# Side-chain changes in a minibinder against an SRPBCC family protein

The binder covers a surface of an SRPBCC family protein from Actinomycetota where several strands lie beside a helix. The strands present aromatic residues and valines alongside polar and acidic side chains, while the helix presents valine, methionine and lysine. All structures and effects described here are computed, and none has been confirmed by experiment.

Target sequence: MSEWTVSVTRDIAADSSAIYDLIADITRMGEWSPENTACAWKDGFDNPVVGAEWVGENVNGEFEWQTEGRITEAERGQVFAFDAKVGDFVFSKWRYEFEPIDGGTRVTEHTLDLRPEKVKAMGLKMSGIEDRDARNRETMEATLAALALAAER

Starting binder sequence: MLERMRSIIRELPKMSPDDASIVIGMLMFIFDHMKEENGSYTPEQREVLRELRRVRREVEERKRQ

Co-folded model of the target and the binder:
């Protein structure tokens, strides 16, 4: 049984390092994600290394909120992972895995929701999203589709 | 957004102190961002923040017990 809450996979006709470089530049996240519309590195960071942190802007219709990110794994062309957090509380973990295949790369995106149930209920009030897992699946699929379009040029 | 925050703040006393503390941290982060973007709070933002701080103090007291 997978420990991940949601996982999506897409085969992309591009080199794994090229795809990695697109997603690891978190300042371009708004080009891929329908919900996470902008990210900016925190002071003292300017590249995707383990421990680097950013602030992300999130949108759902009229709902807006901010989160923090921190890189936990950064193996170019193989793995890119980060914590989504606020302060010391990590509310979800995210991981991109890159597997070489004939003609391209199989990219898998995972998320793990760490929020207690009552915190999830408050998240609904803040974001307007009733089914966080279903929304994550949609936005994760959209992100991989956008990466494919950009990388398969 | 402020009305949604007010709704959340009303629920905080009904939550366990640990869960409430997580939600309070999330709301405080949003307020910090608002101040950083705008330099100050609007009167309405100040009112909501005051209430949030009051509830935070109550939650922290409950955690110590």

In the starting model, the binder's first helix runs along target M122, K125 and M126 and reaches target F63. Its second helix extends from target P116 and V119 across the strands to target E57. Each variant is made from, and compared with, the current lead, meaning the best design up to that point.

1. I8S+I22F sends computed binding sharply down. In the starting design, binder I8 in the first helix rests against target M122, K125 and M126, and binder I22 in the second meets target F89, P116 and V119. The variant has no reliably predicted placement. Serine removes nonpolar surface and phenylalanine adds bulk, so either could spoil the fit.

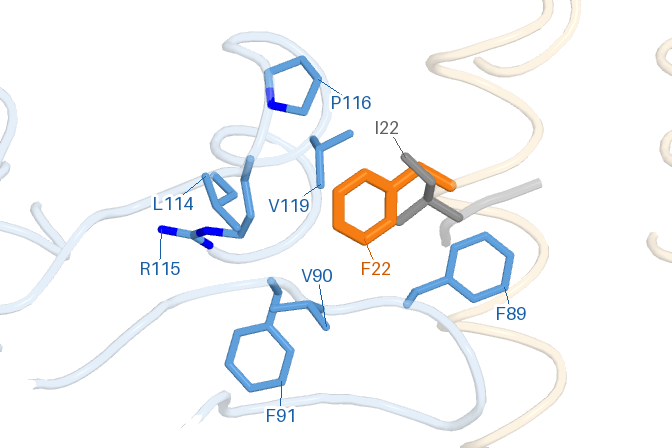
I22F is shown near target F89, F91, P116 and V119, with the old side chain in gray, the new one in orange and target residues in blue. Dashes in these pictures mark polar contacts in a single prediction; only those that persist from model to model count as bonds in the text.

2. With I22V+L27G, computed binding falls steeply, and the model cannot settle on a complex. Valine shortens the side chain that meets target F89, P116 and V119, while glycine removes the one lying against target M126. Glycine also tends to weaken helices, so both lost packing and a less stable second helix are plausible causes.

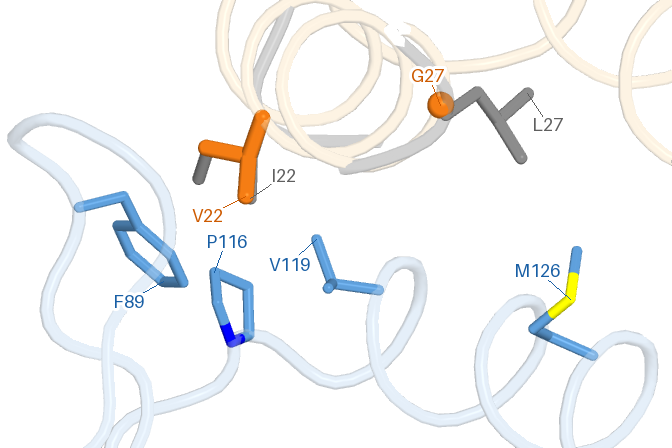
I22V+L27G is overlaid on the earlier design's pose, beside target F89, P116, V119 and M126.

3. R4A+I22H lowers computed binding by a large margin. Alanine lacks the long chain that binder R4 lays against target F63, and histidine brings a polar ring to the nonpolar surroundings of binder I22. No dependable arrangement emerges, and the two effects cannot be separated.

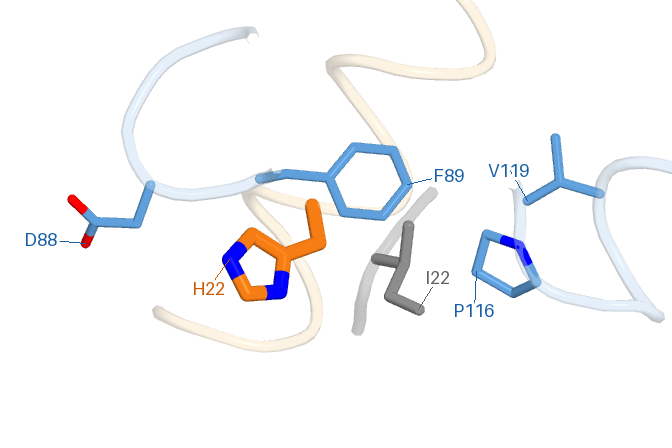
I22H is shown with target D88, F89, P116 and V119.

4. For D19I+H33K, computed binding goes far down. These positions lie toward opposite ends of the second helix, where binder D19 touches target P116 and V119, and binder H33 hydrogen-bonds to target E57 and contacts target Q66. Isoleucine near nonpolar residues and lysine near an acid both look chemically reasonable, yet together they leave the binder's position uncertain. The earlier contacts do not explain why.

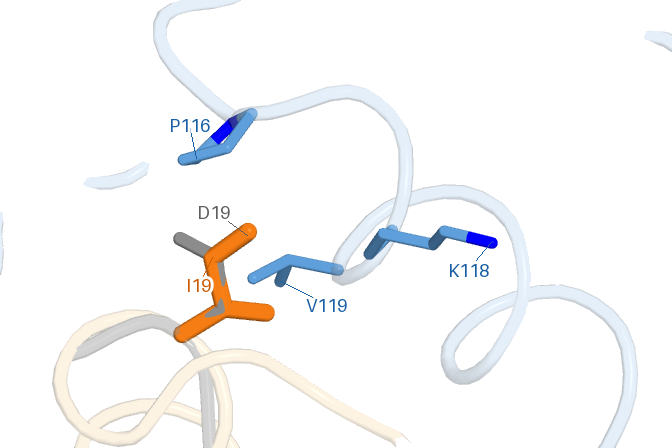
D19I is superimposed on the earlier design's pose, near target P116, K118 and V119.

5. M1R+V23L leaves computed binding about level, and the starting design remains the current lead. Binder M1 only grazes target E64, and arginine there finds no lasting partner. Leucine at binder position 23 meets target V119 and M122 just as valine does. Nearby, binder I8 and M15 lose contact with target M122, and binder M26 with target V119, suggesting that the larger side chain fits at some cost to its neighbours.

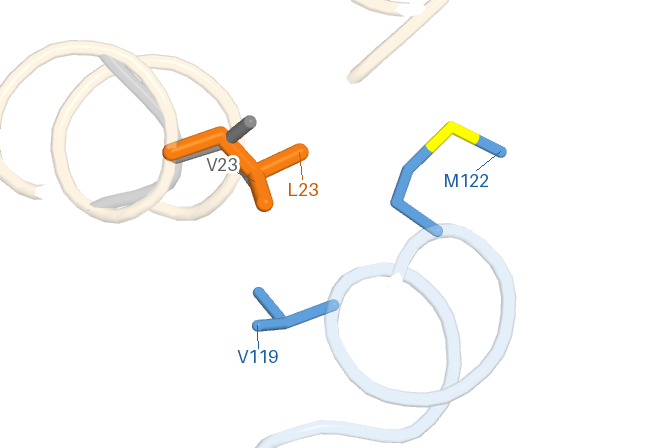
V23L appears beside target V119 and M122.

6. I8R alone drives computed binding sharply down. The original isoleucine sits against target M122, K125 and M126, whereas the arginine variant cannot be placed with confidence. The likely reason is that a long, positively charged side chain suits neither the two methionines nor the neighbouring lysine.

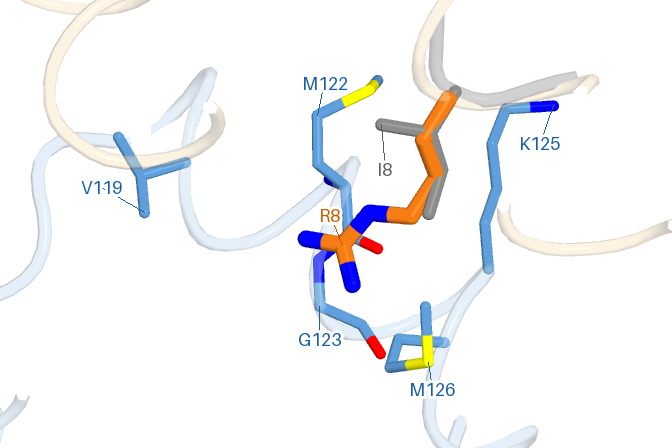
I8R is laid onto the earlier design's pose, with target M122, K125 and M126 among the residues drawn.

7. D19L+F29I brings computed binding down and yields no trustworthy complex. In the current lead, binder F29 spreads over target V55, Q66, T67, E68 and V86 on the strands. Isoleucine is smaller and branches close to the backbone, which may fit this surface poorly. Alternatively, the loss may come from removing binder D19, since aspartate often stabilizes the first turn of a helix.

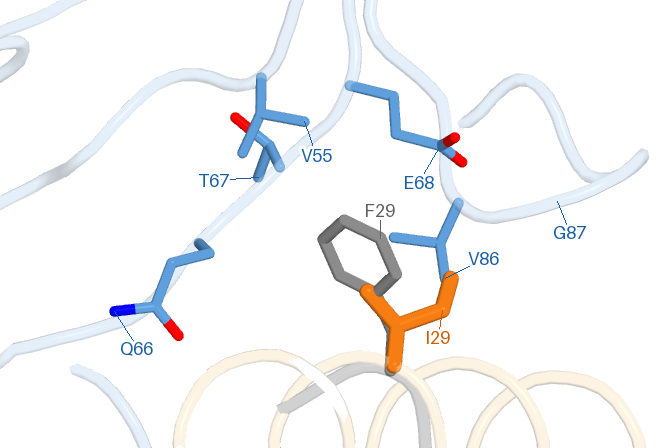
F29I is overlaid on the earlier design's pose, near target V55, Q66, T67, E68 and V86.

8. With M26F+F29L, computed binding goes up, and the variant becomes the current lead. Binder M26 touches target V86, F89, F91 and V119, and phenylalanine in its place keeps V86 and F91. Leaucine at binder position 29 retains only target V86. Elsewhere, binder R4 gains packing and a backbone hydrogen bond with target M126, while binder H33 gains a hydrogen bond to target E64 and leaves target Q66. An aromatic ring may be better placed beside target F91 than over the more polar strand residues, although neither change is tested alone.

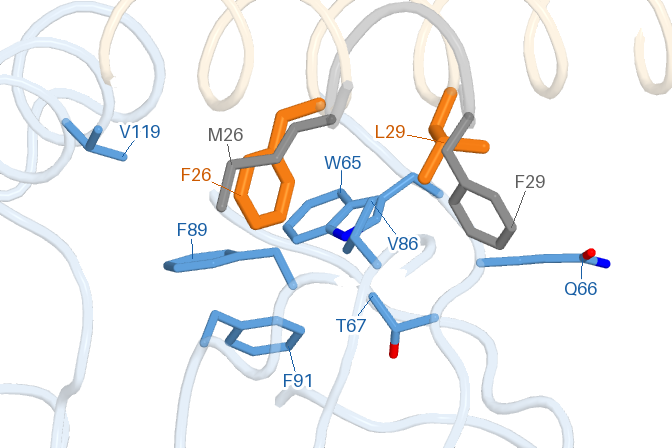
M26F+F29L is shown with target W65, Q66, V86, F89 and F91.

9. M5L+S7Q moves computed binding down. Both positions are in the first helix, where binder M5 lies against target M126 and binder S7 hydrogen-bonds to target K125. Leucine contacts target F63 instead, and glutamine makes no persistent contact. The pair thus gives up links to the target helix, which probably accounts for the decline.

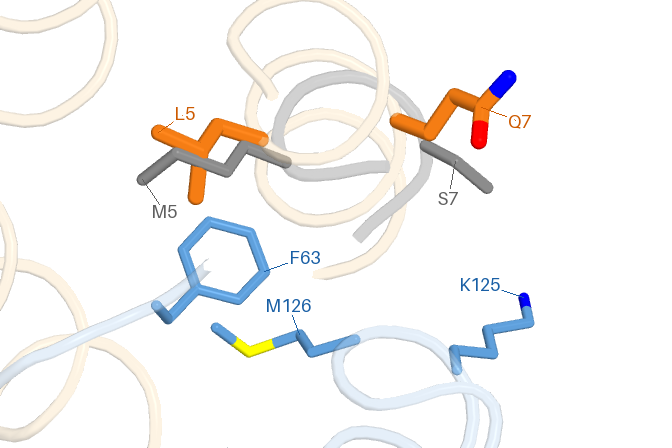
M5L+S7Q is drawn with target F63, K125 and M126.

10. Under F26Q+L29M, computed binding drops. Glutamine at binder position 26 only brushes target V86, whereas the phenylalanine presses against both V86 and F91. Methionine at binder position 29 keeps target V86 and adds Q66, and binder H33 shifts from target E64 to Q66. Loss of nonpolar packing at position 26 is the likelier cause, with the added contacts apparently unable to compensate.

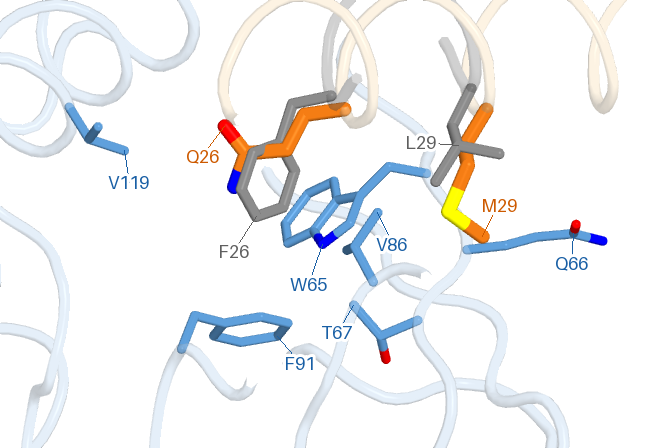
F26Q+L29M appears near target W65, Q66, V86 and F91.

11. M1Q raises computed binding and is carried forward in the current lead. At the binder's amino terminus, methionine rests against target E62 and F63, while glutamine forms a hydrogen bond to the backbone of target E64. The gain belongs to this single change, and it suggests that an amide suits this acidic stretch of the target better than a nonpolar chain does.

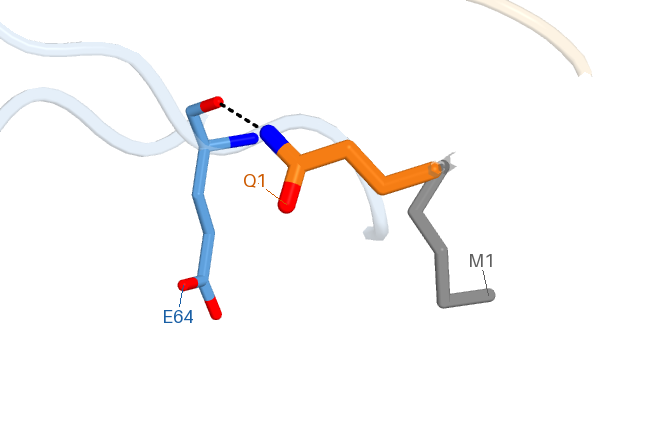
M1Q is shown beside target E64, with the old binder laid onto the new pose.

12. M15Y+I22W takes computed binding far down, leaving no reliable model of the interface. Binder M15, in the loop between the first two helices, normally contacts target K118 and M122. Both replacements are large, rigid rings, and tryptophan in particular may be too big for the space among target F89, P116 and V119.

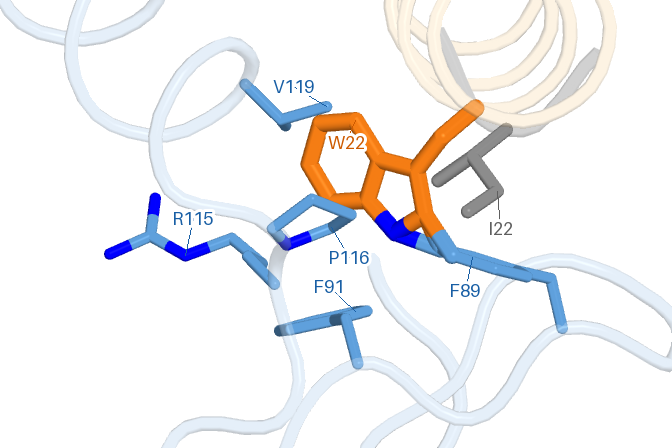
I22W is shown among target F89, F91, R115, P116 and V119.

13. After M15G+L27V, computed binding is much lower and the binder's placement is unresolved. Glycine removes the side chain that meets target K118 and M122 and may also loosen the loop. Binder L27 makes only marginal contact with target M126 in the current lead, so position 15 is the stronger suspect, though valine could also weaken the second helix.

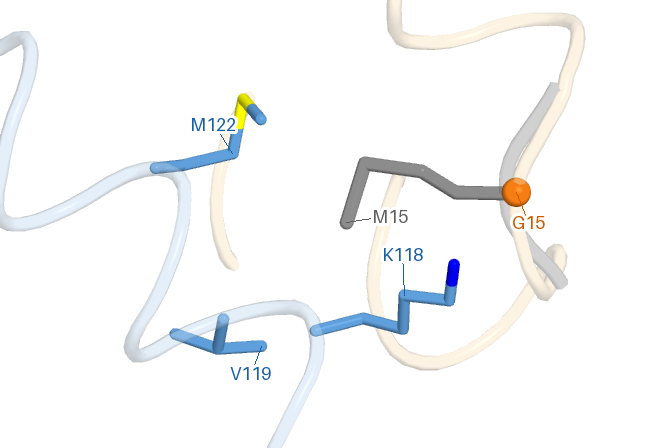
M15G is superimposed on the earlier design's pose, next to target K118, V119 and M122.

14. S21A leaves computed binding essentially unchanged and is not kept. Neither serine nor alanine at this second-helix position holds a steady contact with the target, which fits the neutral result.

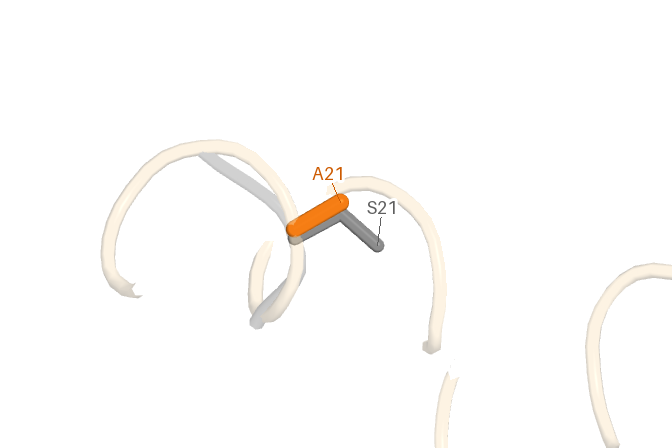
S21A is shown with no target residue close enough to be drawn.

15. I30H+K35R sends computed binding up, and both changes enter the current lead. Binder I30 leans on target W65, whereas histidine in its place hydrogen-bonds to target Q66. Binder position 35 has no consistent target contact as either lysine or arginine. The new hydrogen bond is therefore the more plausible source of the gain, but the pairing leaves that unproven.

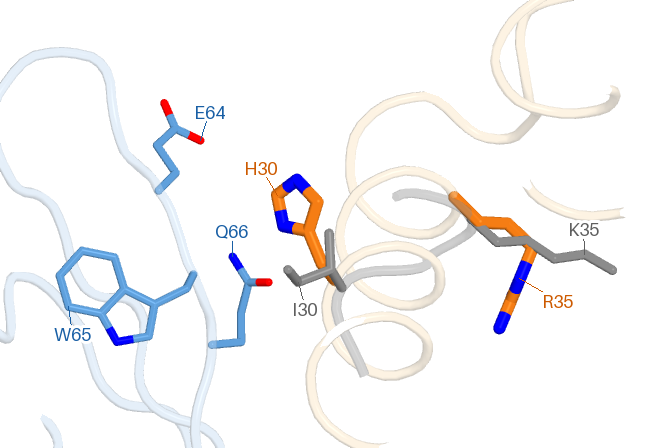
I30H+K35R is drawn with target E64, W65 and Q66.

16. With I22M+L29E, computed binding goes down. Methionine preserves the contacts of binder I22 with target F89, P116 and V119. Binder L29 now lies over target Q66, T67 and E68, and glutamate there loses T67 and puts a negative charge close to E68. Binder R4 also loses the hydrogen bond it makes to the backbone of target E62 in the current lead. Charge repulsion is a reasonable explanation, and new contacts from binder M15 to target V119 and binder S21 to target F89 do not make up the loss.

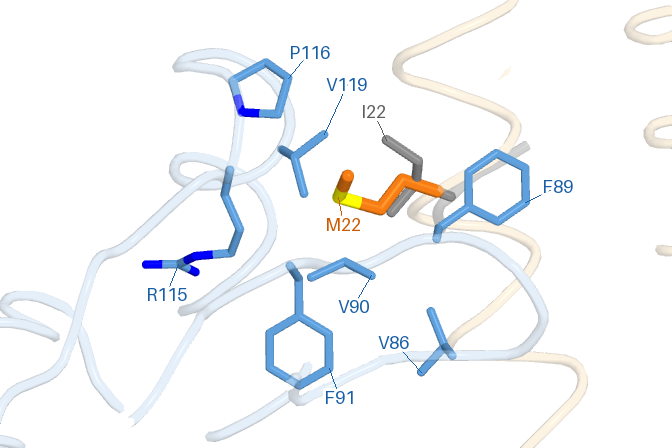
I22M appears with target V86, F89, F91, P116 and V119.

17. F26M+H30I, which restores two starting residues, lowers computed binding. Methionine keeps the contacts of binder F26 with target V86, F91 and M126 and adds V119, while isoleucine trades the hydrogen bond to target Q66 for packing against W65. Binder I8 and L27 gain contacts with target M122 and M126, respectively, but binder R4 loses its hydrogen bond to the backbone of target E62. Touching more residues is evidently not enough, and the aromatic ring, the hydrogen bonds or both seem to matter more.

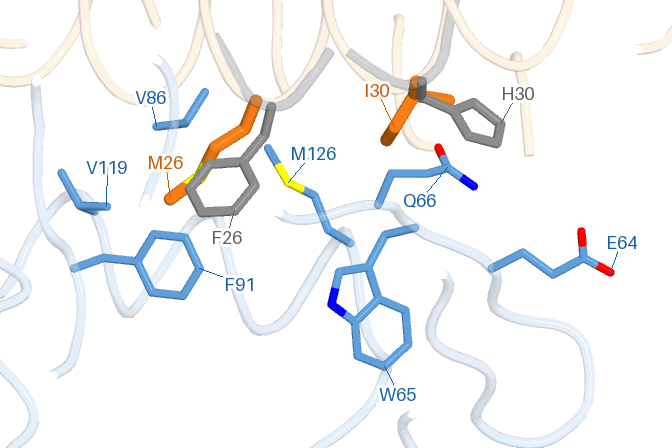
F26M+H30I is shown near target W65, Q66, V86, F91, V119 and M126.

18. I8K+D19T pushes computed binding steeply down, with no confident placement of the binder. Lysine brings a positive charge to the site where binder I8 meets target K125 and M126, much as arginine does in variant 6. That may be sufficient to explain the result, although replacing binder D19 beside target P116 and V119 could contribute.

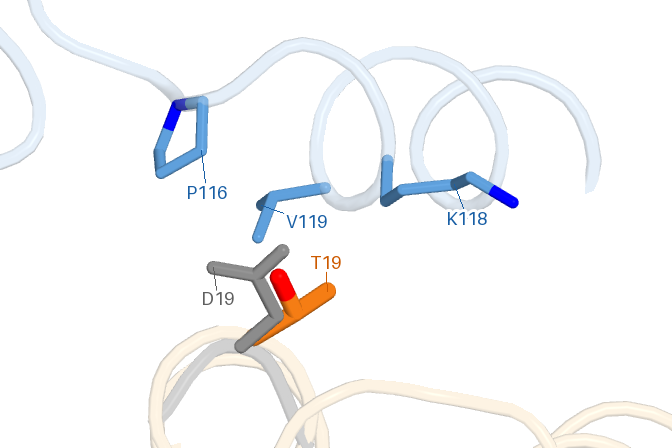
D19T is overlaid on the earlier design's pose, beside target P116, K118 and V119.

The best design overall is variant 15, which carries M1Q+M26F+F29L+I30H+K35R relative to the start. Its computed binding is far above that of the starting design, and its interface is predicted with confidence.

Final binder sequence: QLERMRSIIRELPKMSPDDASIVIGFLMLHFDHMREENGSYTPEQREVLRELRRVRREVEERKRQ

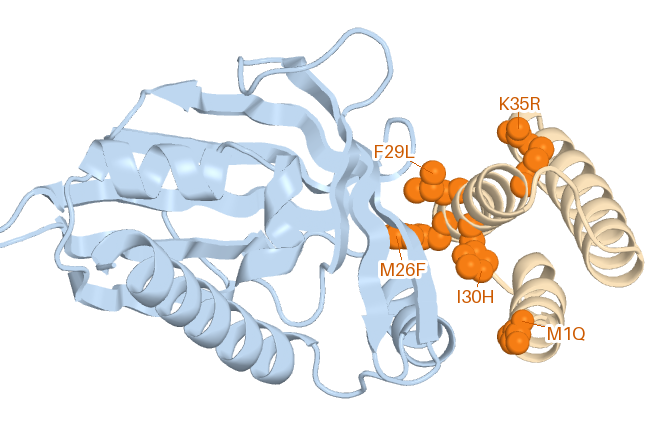
The whole final complex is shown with the target in pale blue, the binder in pale orange and the side chains that differ from the start as orange spheres.

Along the target helix and the adjoining patch around target F89 and P116, the predictions favor medium-sized nonpolar side chains. Binder I8 meets target K125 and M126, binder M15 meets target K118 and M122, and binder I22 sits among target F89, P116 and V119. Binder position 23 appears to accept valine or leucine. Binder D19 is best retained, as are R4 and S7, which hydrogen-bond to the target's E62 backbone and to K125, respectively. Of these positions, only 8 is tested alone, so the others rest on paired changes.

Across the target strands, the predictions favor an aromatic ring at binder position 26 against target V86 and F91, together with leucine at binder position 29. Hydrogen-bonding side chains suit the more polar stretch, with glutamine at binder position 1 near target E64 and histidine at binder position 30 near target Q66, while binder H33 stays against target E57 and Q66. The predictions argue most clearly against positive charge at binder position 8. With less certainty, they also disfavor rings at binder position 22, glycine at 15 or 27, a polar side chain at 26, and an acid at 29 facing target E68.